A nanobody against the iron-sulfur cluster assembly protein CyaY

The starting design was a nanobody (VHH) modelled against a helical face of CyaY from Alteromonadales, using both its CDR loops and its framework. All structures and outcomes here were computed, and none was checked by experiment.

Target sequence: MQDHEYHEIAEATIWAIEAAFENTGIDIDSECDGDMLEITFPNRTVMVINKQPPLQQIWVATKFNGHHFEYRDGQWIDNRTGAELWQLLTESGSKQAEQDLTLDAQS

Starting nanobody: DVQLQESGGGLVQAGGSLRLSCAASGSTSNILVMGWWRQAPGKEREFVARITSNGKIKLADSVKGRFTISIDSAENTLALQMNRLKPEDTAVYYCFAADTRLYWGQGTQVTVSS

Computed backbone of the complex, before any changes:
């Protein structure tokens, strides 16, 4: 994947993640500078989503683990577990929010 | 799936205006972000503007104050109002949308003559 293509895809993904969390209606605090999104949950735990351009990855640090996603066939896939990005965000986000979230209509 | 179709491109004199539209069809209820990228001849695509489903707007610095992005929710149509056009705005303009996946339109040509 060319470098500019990576940035286009990764930035759009991060914007979509921020919008999805904001649409939940949960009292979260989000801060996004184009390269990183930081989400603070009501229980004060943090999730960080950031670009990793040298590897063409998106990294997610949850309260529980760090995850490294590669772009495969239109989806971001964890390179160790095979988990899909939005599935991880929903699972970890629900735990950190201490309630069920719907970020991904498919499950 | 989401399908995107741009329209409204054309030839305009410098200082003029154009309004681009992007119609979204298919499974559009989960769209989180829509926006525009452009590609000038021999250059890489560059970001122009985006709007989120909750109304947050970002514009590239090069178009700030001249371009306005909006969504017509009744027609599921993204619009880009381009005012005070410059020759440097000449490009193919691509609509994009994102839910958990990304979708791109085929592009519409905008040509600004001096």
């Amino acid at each position: 994947m060319q470098d500019h293509e990576y940035h286009e895809i990764a930035e759009a993904t991060i914007w979509a993640i921020e919008a999805a969390f904001e649409n939940t209606g949960i009292d979260i605090d989000s801060e996004c500078d184009g390269d990183m999104l930081e989400i603070t949950f009501p229980n004060r735990t943090v999730m960080v989503i950031n670009k990793q351009p040298p590897l063409q990855q998106i990294w997610v640090a949850t309260k529980f683990n760090g995850h490294h996603f590669e772009y495969r066939d239109g989806q971001w896939i964890d390179n160790r577990t095979g988990a899909e990005l939005w599935q991880l965000l929903t699972e970890s986000g629900s735990k950190q929010a201490e309630q069920d979230l719907t970020l991904d209509a498919q499950s | 799936d989401v399908q995107l179709q741009e329209s409204g491109g054309g030839l305009v004199q410098a200082g003029g205006s154009l309004r681009l539209s992007c119609a979204a069809s298919g499974s559009t209820s989960n769209i989180l972000v829509m926006g525009w990228w452009r590609q000038a001849p021999g250059k890489e695509r560059e970001f122009v503007a985006r709007i989120t489903s909750n109304g947050k707007i970002k514009l590239a610095d090069s178009v700030k104050g001249r371009f306005t992005i909006s969504i017509d929710s009744a027609e599921n149509t993204l619009a880009l109002q381009m005012n005070r056009l410059k020759p440097e705005d000449t490009a193919v303009y691509y609509c994009f949308a994102a839910d958990t996946r990304l979708y791109w339109g085929q592009g519409t040509q905008v040509t600004v003559s001096s």

Numbering is sequential along each chain rather than by an antibody scheme, and all mutations were in the binder.

The binder's V33, F47, R50 and F96 gathered around target W15, while framework residues W37 and R45 lay against target E8. In CDR1, L32 covered the target's A16, A19, A20 and W86. CDR2 supplied polar contacts, from S53 to target N23, N54 to E22, and K56 to E18 and E22. In CDR3, T100 met target W86 and L102 rested on I9 and A12. This design was the first lead, and each candidate was built from, and compared with, the current lead.

1. The first candidate combined K58N and T100I. K58 had grazed target W15, while T100 had packed against target W86 and shared a backbone hydrogen bond with it. The candidate scored far below the starting design. I100 kept the packing without the hydrogen bond and N58 made no steady contact, although binder R50 gained a salt bridge to target E18. Neither mutation could be singled out as the cause.

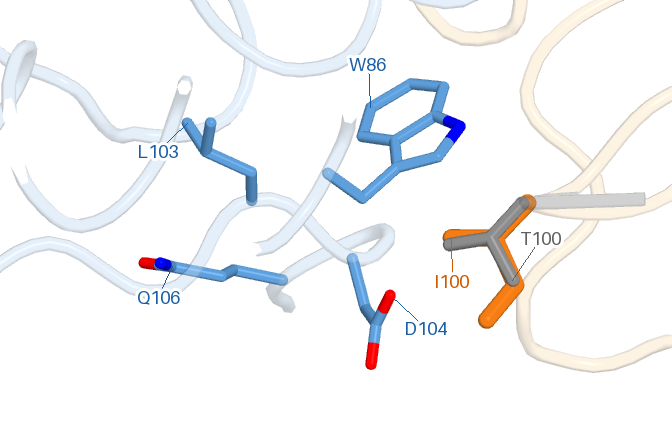
T100I near target W86, L103, D104 and Q106, with the old side chain gray, the new one orange and target residues blue. Each close-up shows one of several predicted models, with close polar atoms joined by dashes; a bond that most other predictions lack is treated as absent in the text.

2. A98I enlarged a CDR3 alanine that had only brushed target A12 and A16. It was predicted to strengthen binding and became the current lead. Isoleucine packed against both alanines, whose small side chains probably left room for a larger hydrophobic group. The gain came despite losing T100's backbone hydrogen bond and L102's contact with target A12.

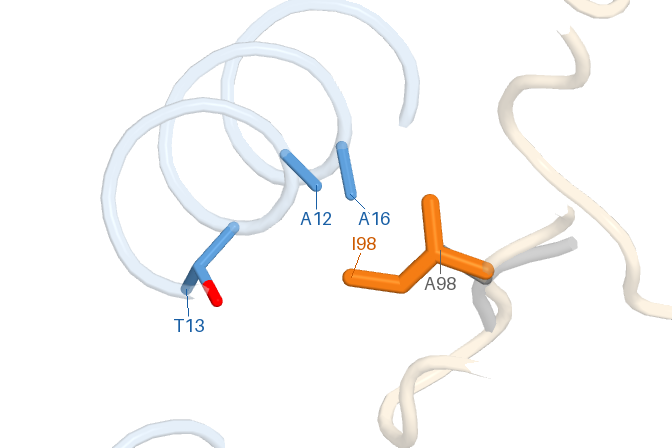
A98I beside target A12, T13 and A16.

3. N54K replaced the CDR2 asparagine that hydrogen-bonded to target E22. The predicted effect was neutral, and the lead stayed. The lysine lay against target N23 instead of pairing with the glutamate, so the original bond seemed replaceable.

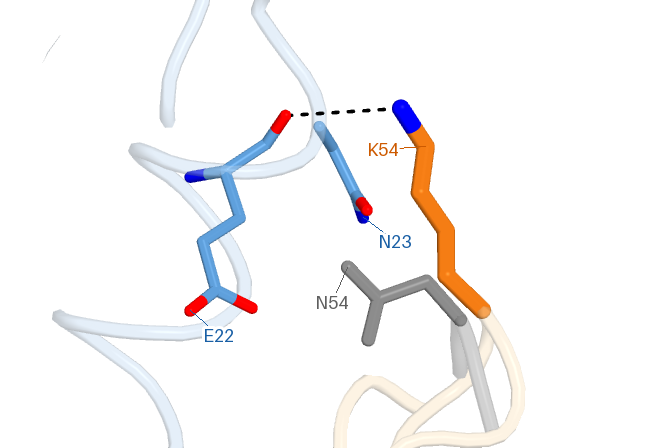
N54K with target E22 and N23.

4. S29N and F96Y came together. S29 had no steady contact, whereas F96 packed against target W15. The predicted effect was strongly negative. The pose shifted, leaving Y96 barely reaching target A12 and N29 grazing Q106. Binder V33 and F47 lost W15, S53 lost N23, and the framework picked up target Q2, E5 and E8. An added hydroxyl may have fitted poorly beside W15, though the pairing left this unproven.

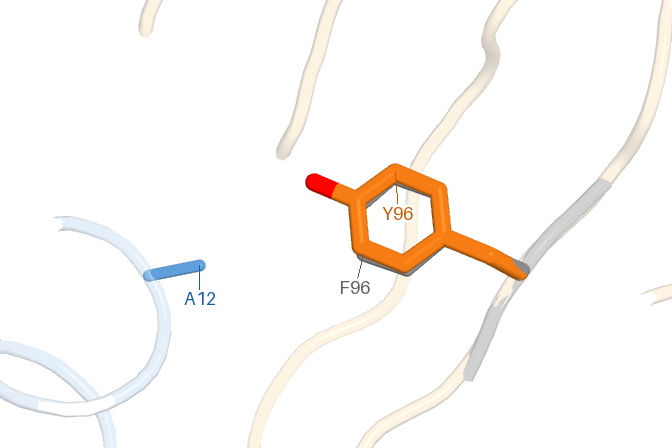
F96Y and target A12, with the old binder laid onto the new pose.

5. N30D put a charge on a CDR1 residue that had hydrogen-bonded to the backbone of target A105 and lain against A105 and Q106. It scored level with the current lead and was not kept. The aspartate lost those contacts and sat near the like charge of target D104, suggesting that this edge of the interface mattered little.

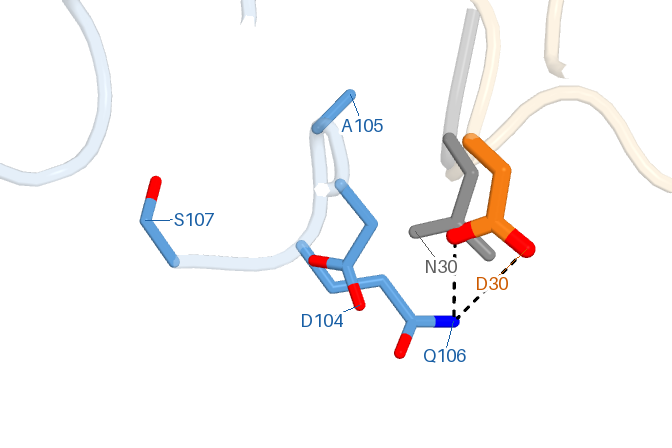
N30D alongside target D104, A105, Q106 and S107.

6. F96G and Y103D removed two aromatic rings, the first resting on target W15 and the second without a steady partner. Binding was predicted to weaken. Neither new residue held a contact, and binder W37 lost target E8 while E44 picked up H4. The missing ring against W15 was the likelier cause, although the new charge could have contributed.

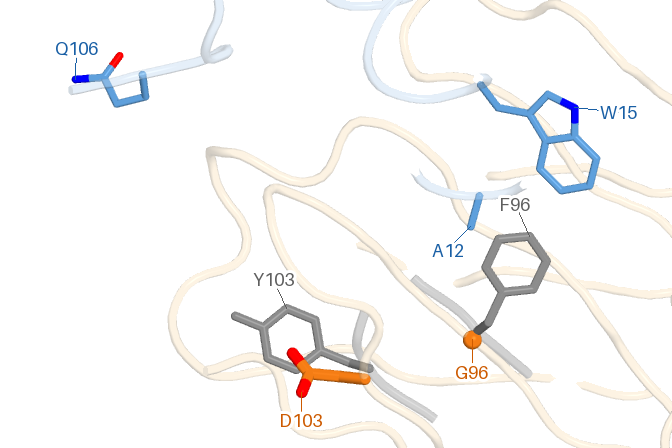
F96G and Y103D with target A12, W15 and Q106.

7. Y103V changed that same noncontacting tyrosine on its own. The candidate scored about the same as the current lead, which stayed. Valine also remained clear of the target, while binder T100 gained a contact with target A105. The ring at 103 appeared dispensable.

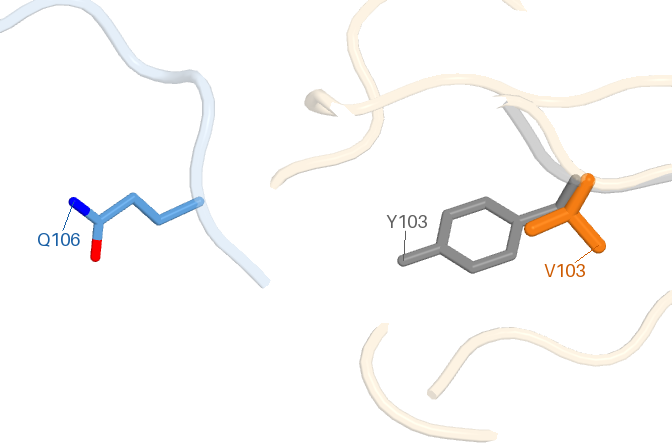
Y103V and target Q106.

8. S29D introduced an acid at a CDR1 position with no steady target contact. Predicted binding was essentially unchanged. The aspartate found no partner either, which probably explained the indifference, and serine was retained.

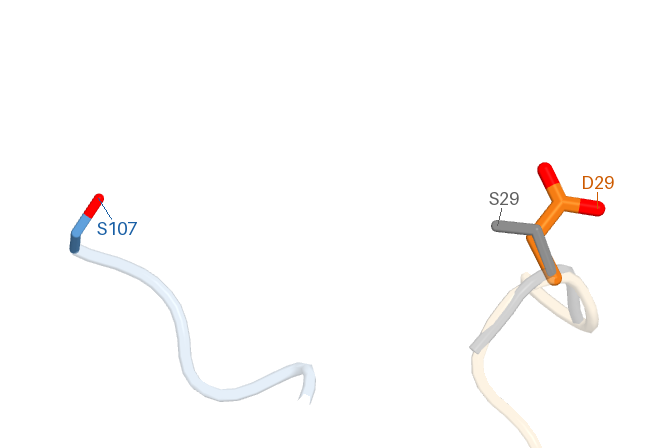
S29D and target S107.

9. T52S and T100H altered threonines that had packed against target A19 and W86, respectively. The pair scored above the current lead and replaced it, joining A98I. S52 only skimmed A19, while H100 kept W86 and hydrogen-bonded to the backbone of target L103. Binder R101 gained a hydrogen bond to the backbone of target D73, L102 recovered A12, and V33 lost A16. Better seating of CDR3 was a plausible reason, but neither mutation was tested alone.

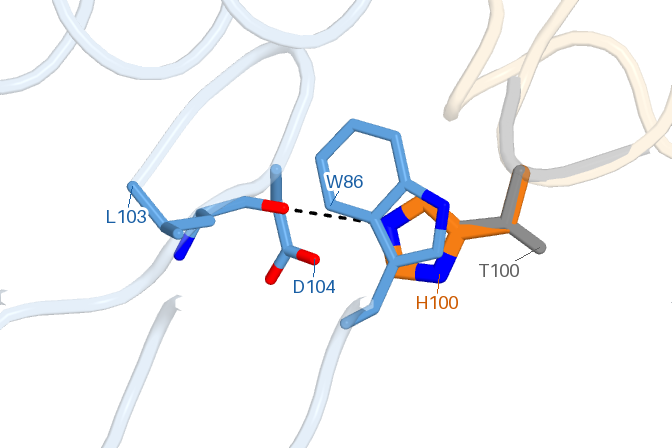
T100H with target W86, L103 and D104.

10. N54H and K56H changed both CDR2 partners of target E22, which had supplied a hydrogen bond and a salt bridge. The predicted effect was negligible, so neither was kept. H56 hydrogen-bonded to E22 and H54 just reached target N23. A hydrogen bond apparently served here about as well as the charge pair.

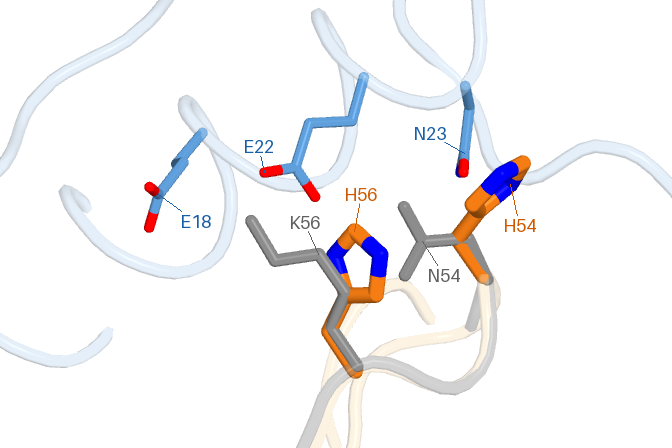
N54H and K56H near target E18, E22 and N23.

11. S29G removed a side chain that, in the current lead, lightly touched target A105. The candidate scored on a par with the lead and was set aside. Glycine made the same glancing contact, again suggesting a peripheral position.

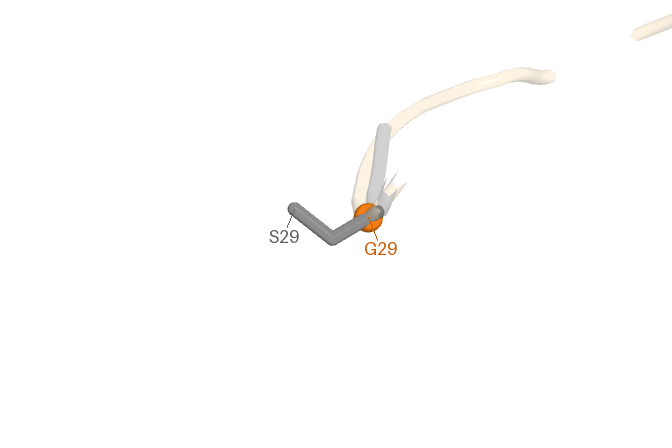
S29G, with no target residue close enough to be drawn.

12. N30G and I98V shortened two side chains. N30 now only grazed target D104 and A105, while I98 packed against target A12, T13 and A16. Binding was predicted to hold steady, and the lead was retained. G30 still brushed A105, and V98 lost T13 but kept both alanines, which may have been the contacts that mattered.

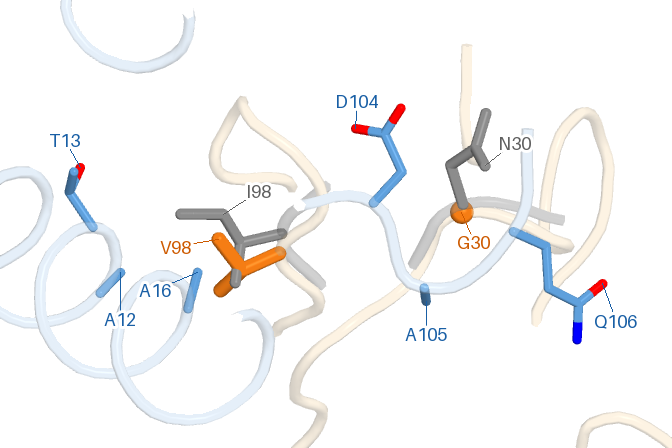
I98V and N30G with target A12, T13, A16, D104, A105 and Q106.

13. I98M put an unbranched chain in place of the isoleucine on target A12, T13 and A16. This too scored level, and isoleucine stayed. Methionine covered the same residues, binder V33 regained target A16, and R101 gained a hydrogen bond to the backbone of target G74. The patch seemed to accept several aliphatic shapes.

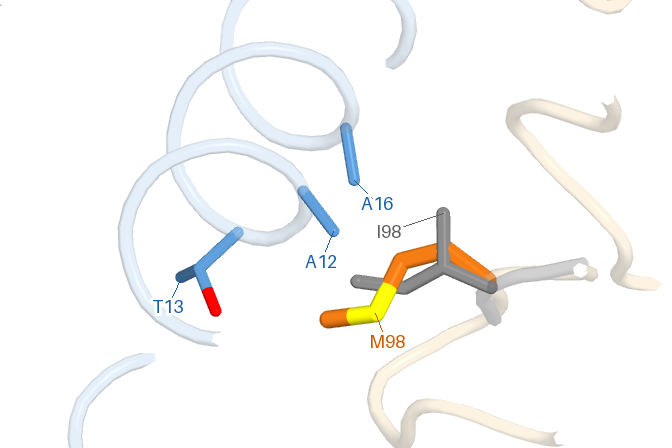
I98M against target A12, T13 and A16.

14. N30D returned, this time with L102Y. N30 had barely reached target D104 and A105, whereas L102 sat on target I9 and A12. The candidate scored far below the current lead. It could not be placed reliably on the target, so no new contacts could be read. Because N30D had been tolerated in the previous lead, suspicion fell on the tyrosine, perhaps too bulky for the leucine's place on the helix.

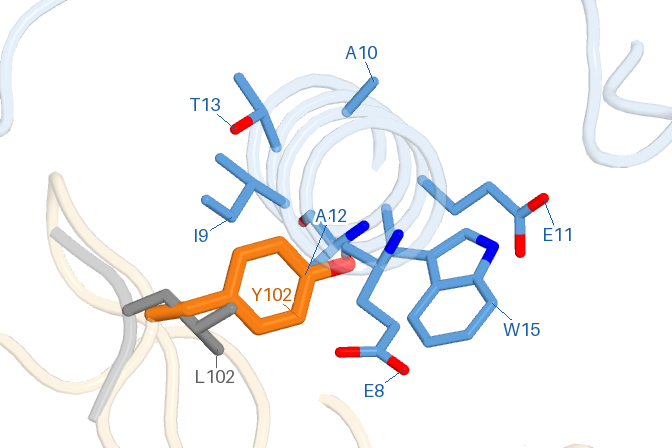
L102Y laid onto the earlier design's pose, with target E8, I9, A10, E11, A12, T13 and W15.

15. K56M and F96W changed the lysine salt-bridged to target E22 and the phenylalanine on target W15. Together they were predicted to weaken binding greatly. M56 scarcely touched E22. W96 still met W15, but binder V33 lost that tryptophan and R101 lost its bond to target D73. The larger ring may have displaced its neighbours, the loss of a polar partner for E22 may have hurt, or both.

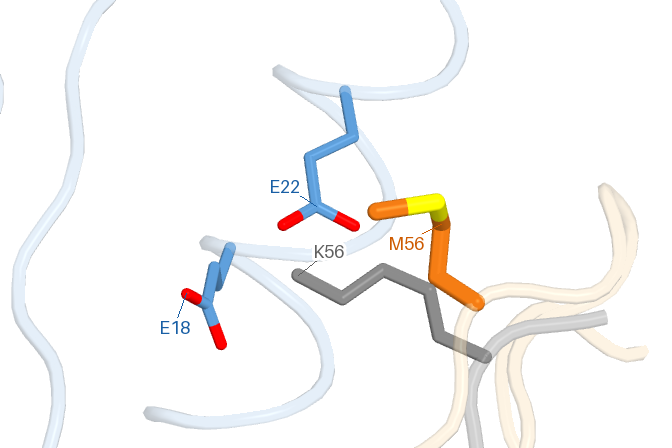
K56M with target E18 and E22.

16. S53N came with the reversion H100T. S53 had hydrogen-bonded to target N23, and H100 had contacted target W86 and the L103 backbone. The predicted effect was neutral, leaving the lead in place. N53 preserved the bond to N23, while T100 kept only W86. Unless the asparagine compensated, the histidine's hydrogen bond was not enough to explain the gain in candidate 9.

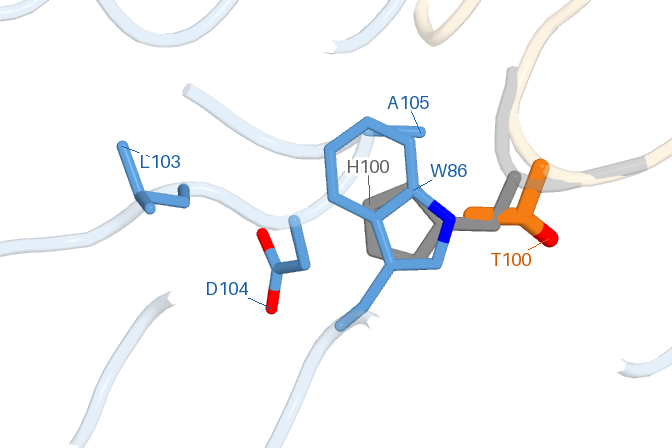
H100T near target W86, L103, D104 and A105.

17. I98F placed an aromatic ring where isoleucine covered target A12, T13 and A16. It scored below the current lead. Phenylalanine kept those contacts and extended to target I9 and W86, and binder V33 regained A16, but L102 lost A12. Since valine and methionine had been tolerated, the rigid ring probably exceeded the available space and crowded its neighbour.

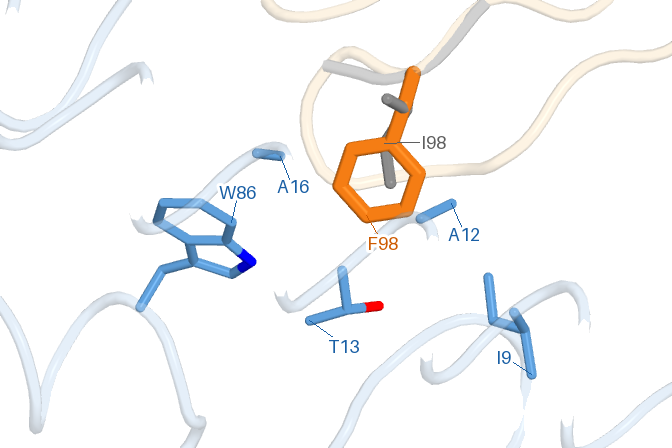
I98F among target I9, A12, T13, A16 and W86.

18. V33W and L102R replaced the valine against target W15 and the leucine against target I9 and A12. The predicted effect was severely negative. No dependable binding pose emerged. Tryptophan might have overfilled the space beside W15, and arginine would have brought bulk and charge to a nonpolar patch, but their effects could not be separated.

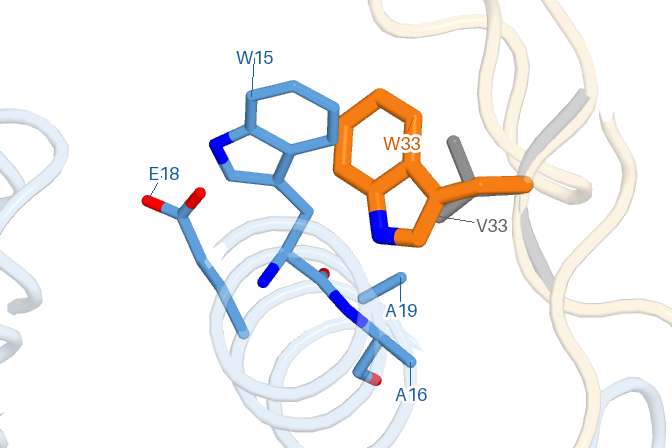
V33W laid onto the earlier design's pose, with target W15, A16, E18 and A19.

The best design overall was candidate 9, carrying T52S, A98I and T100H. It scored far above the starting design, and its interface was predicted with confidence.

Final nanobody: DVQLQESGGGLVQAGGSLRLSCAASGSTSNILVMGWWRQAPGKEREFVARISSNGKIKLADSVKGRFTISIDSAENTLALQMNRLKPEDTAVYYCFAIDHRLYWGQGTQVTVSS

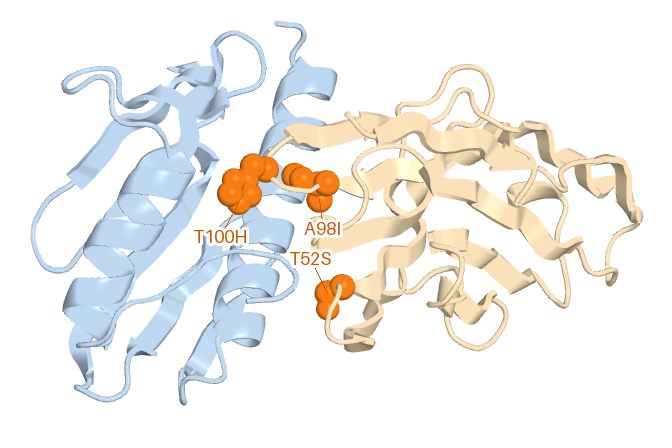
The final complex, with the target pale blue, the binder pale orange and side chains that differ from the start as orange spheres.

Against this target, the predictions favored closely fitted hydrophobic side chains along the helix. Target W15 was enclosed by binder V33, W37, F47, R50 and F96, while L32 covered the alanines further along and the framework lay on target E8. The clearest gain came from a medium aliphatic residue at binder 98, over target A12 and A16, where isoleucine, methionine and valine all served. Phenylalanine at 96 and leucine at 102 looked worth preserving, since every candidate changing either scored lower, though always with a second mutation present.

Around that core, the predictions were compatible with histidine or threonine at binder 100 against target W86, and with hydrogen-bonding side chains at 53 and 56 facing target N23 and E22. Binder positions 29, 30, 54 and 103 tolerated some change without benefit. They argued against phenylalanine at 98 and, less certainly, against extra bulk at 33, 96 or 102, charge at 102, or removing the ring at 96.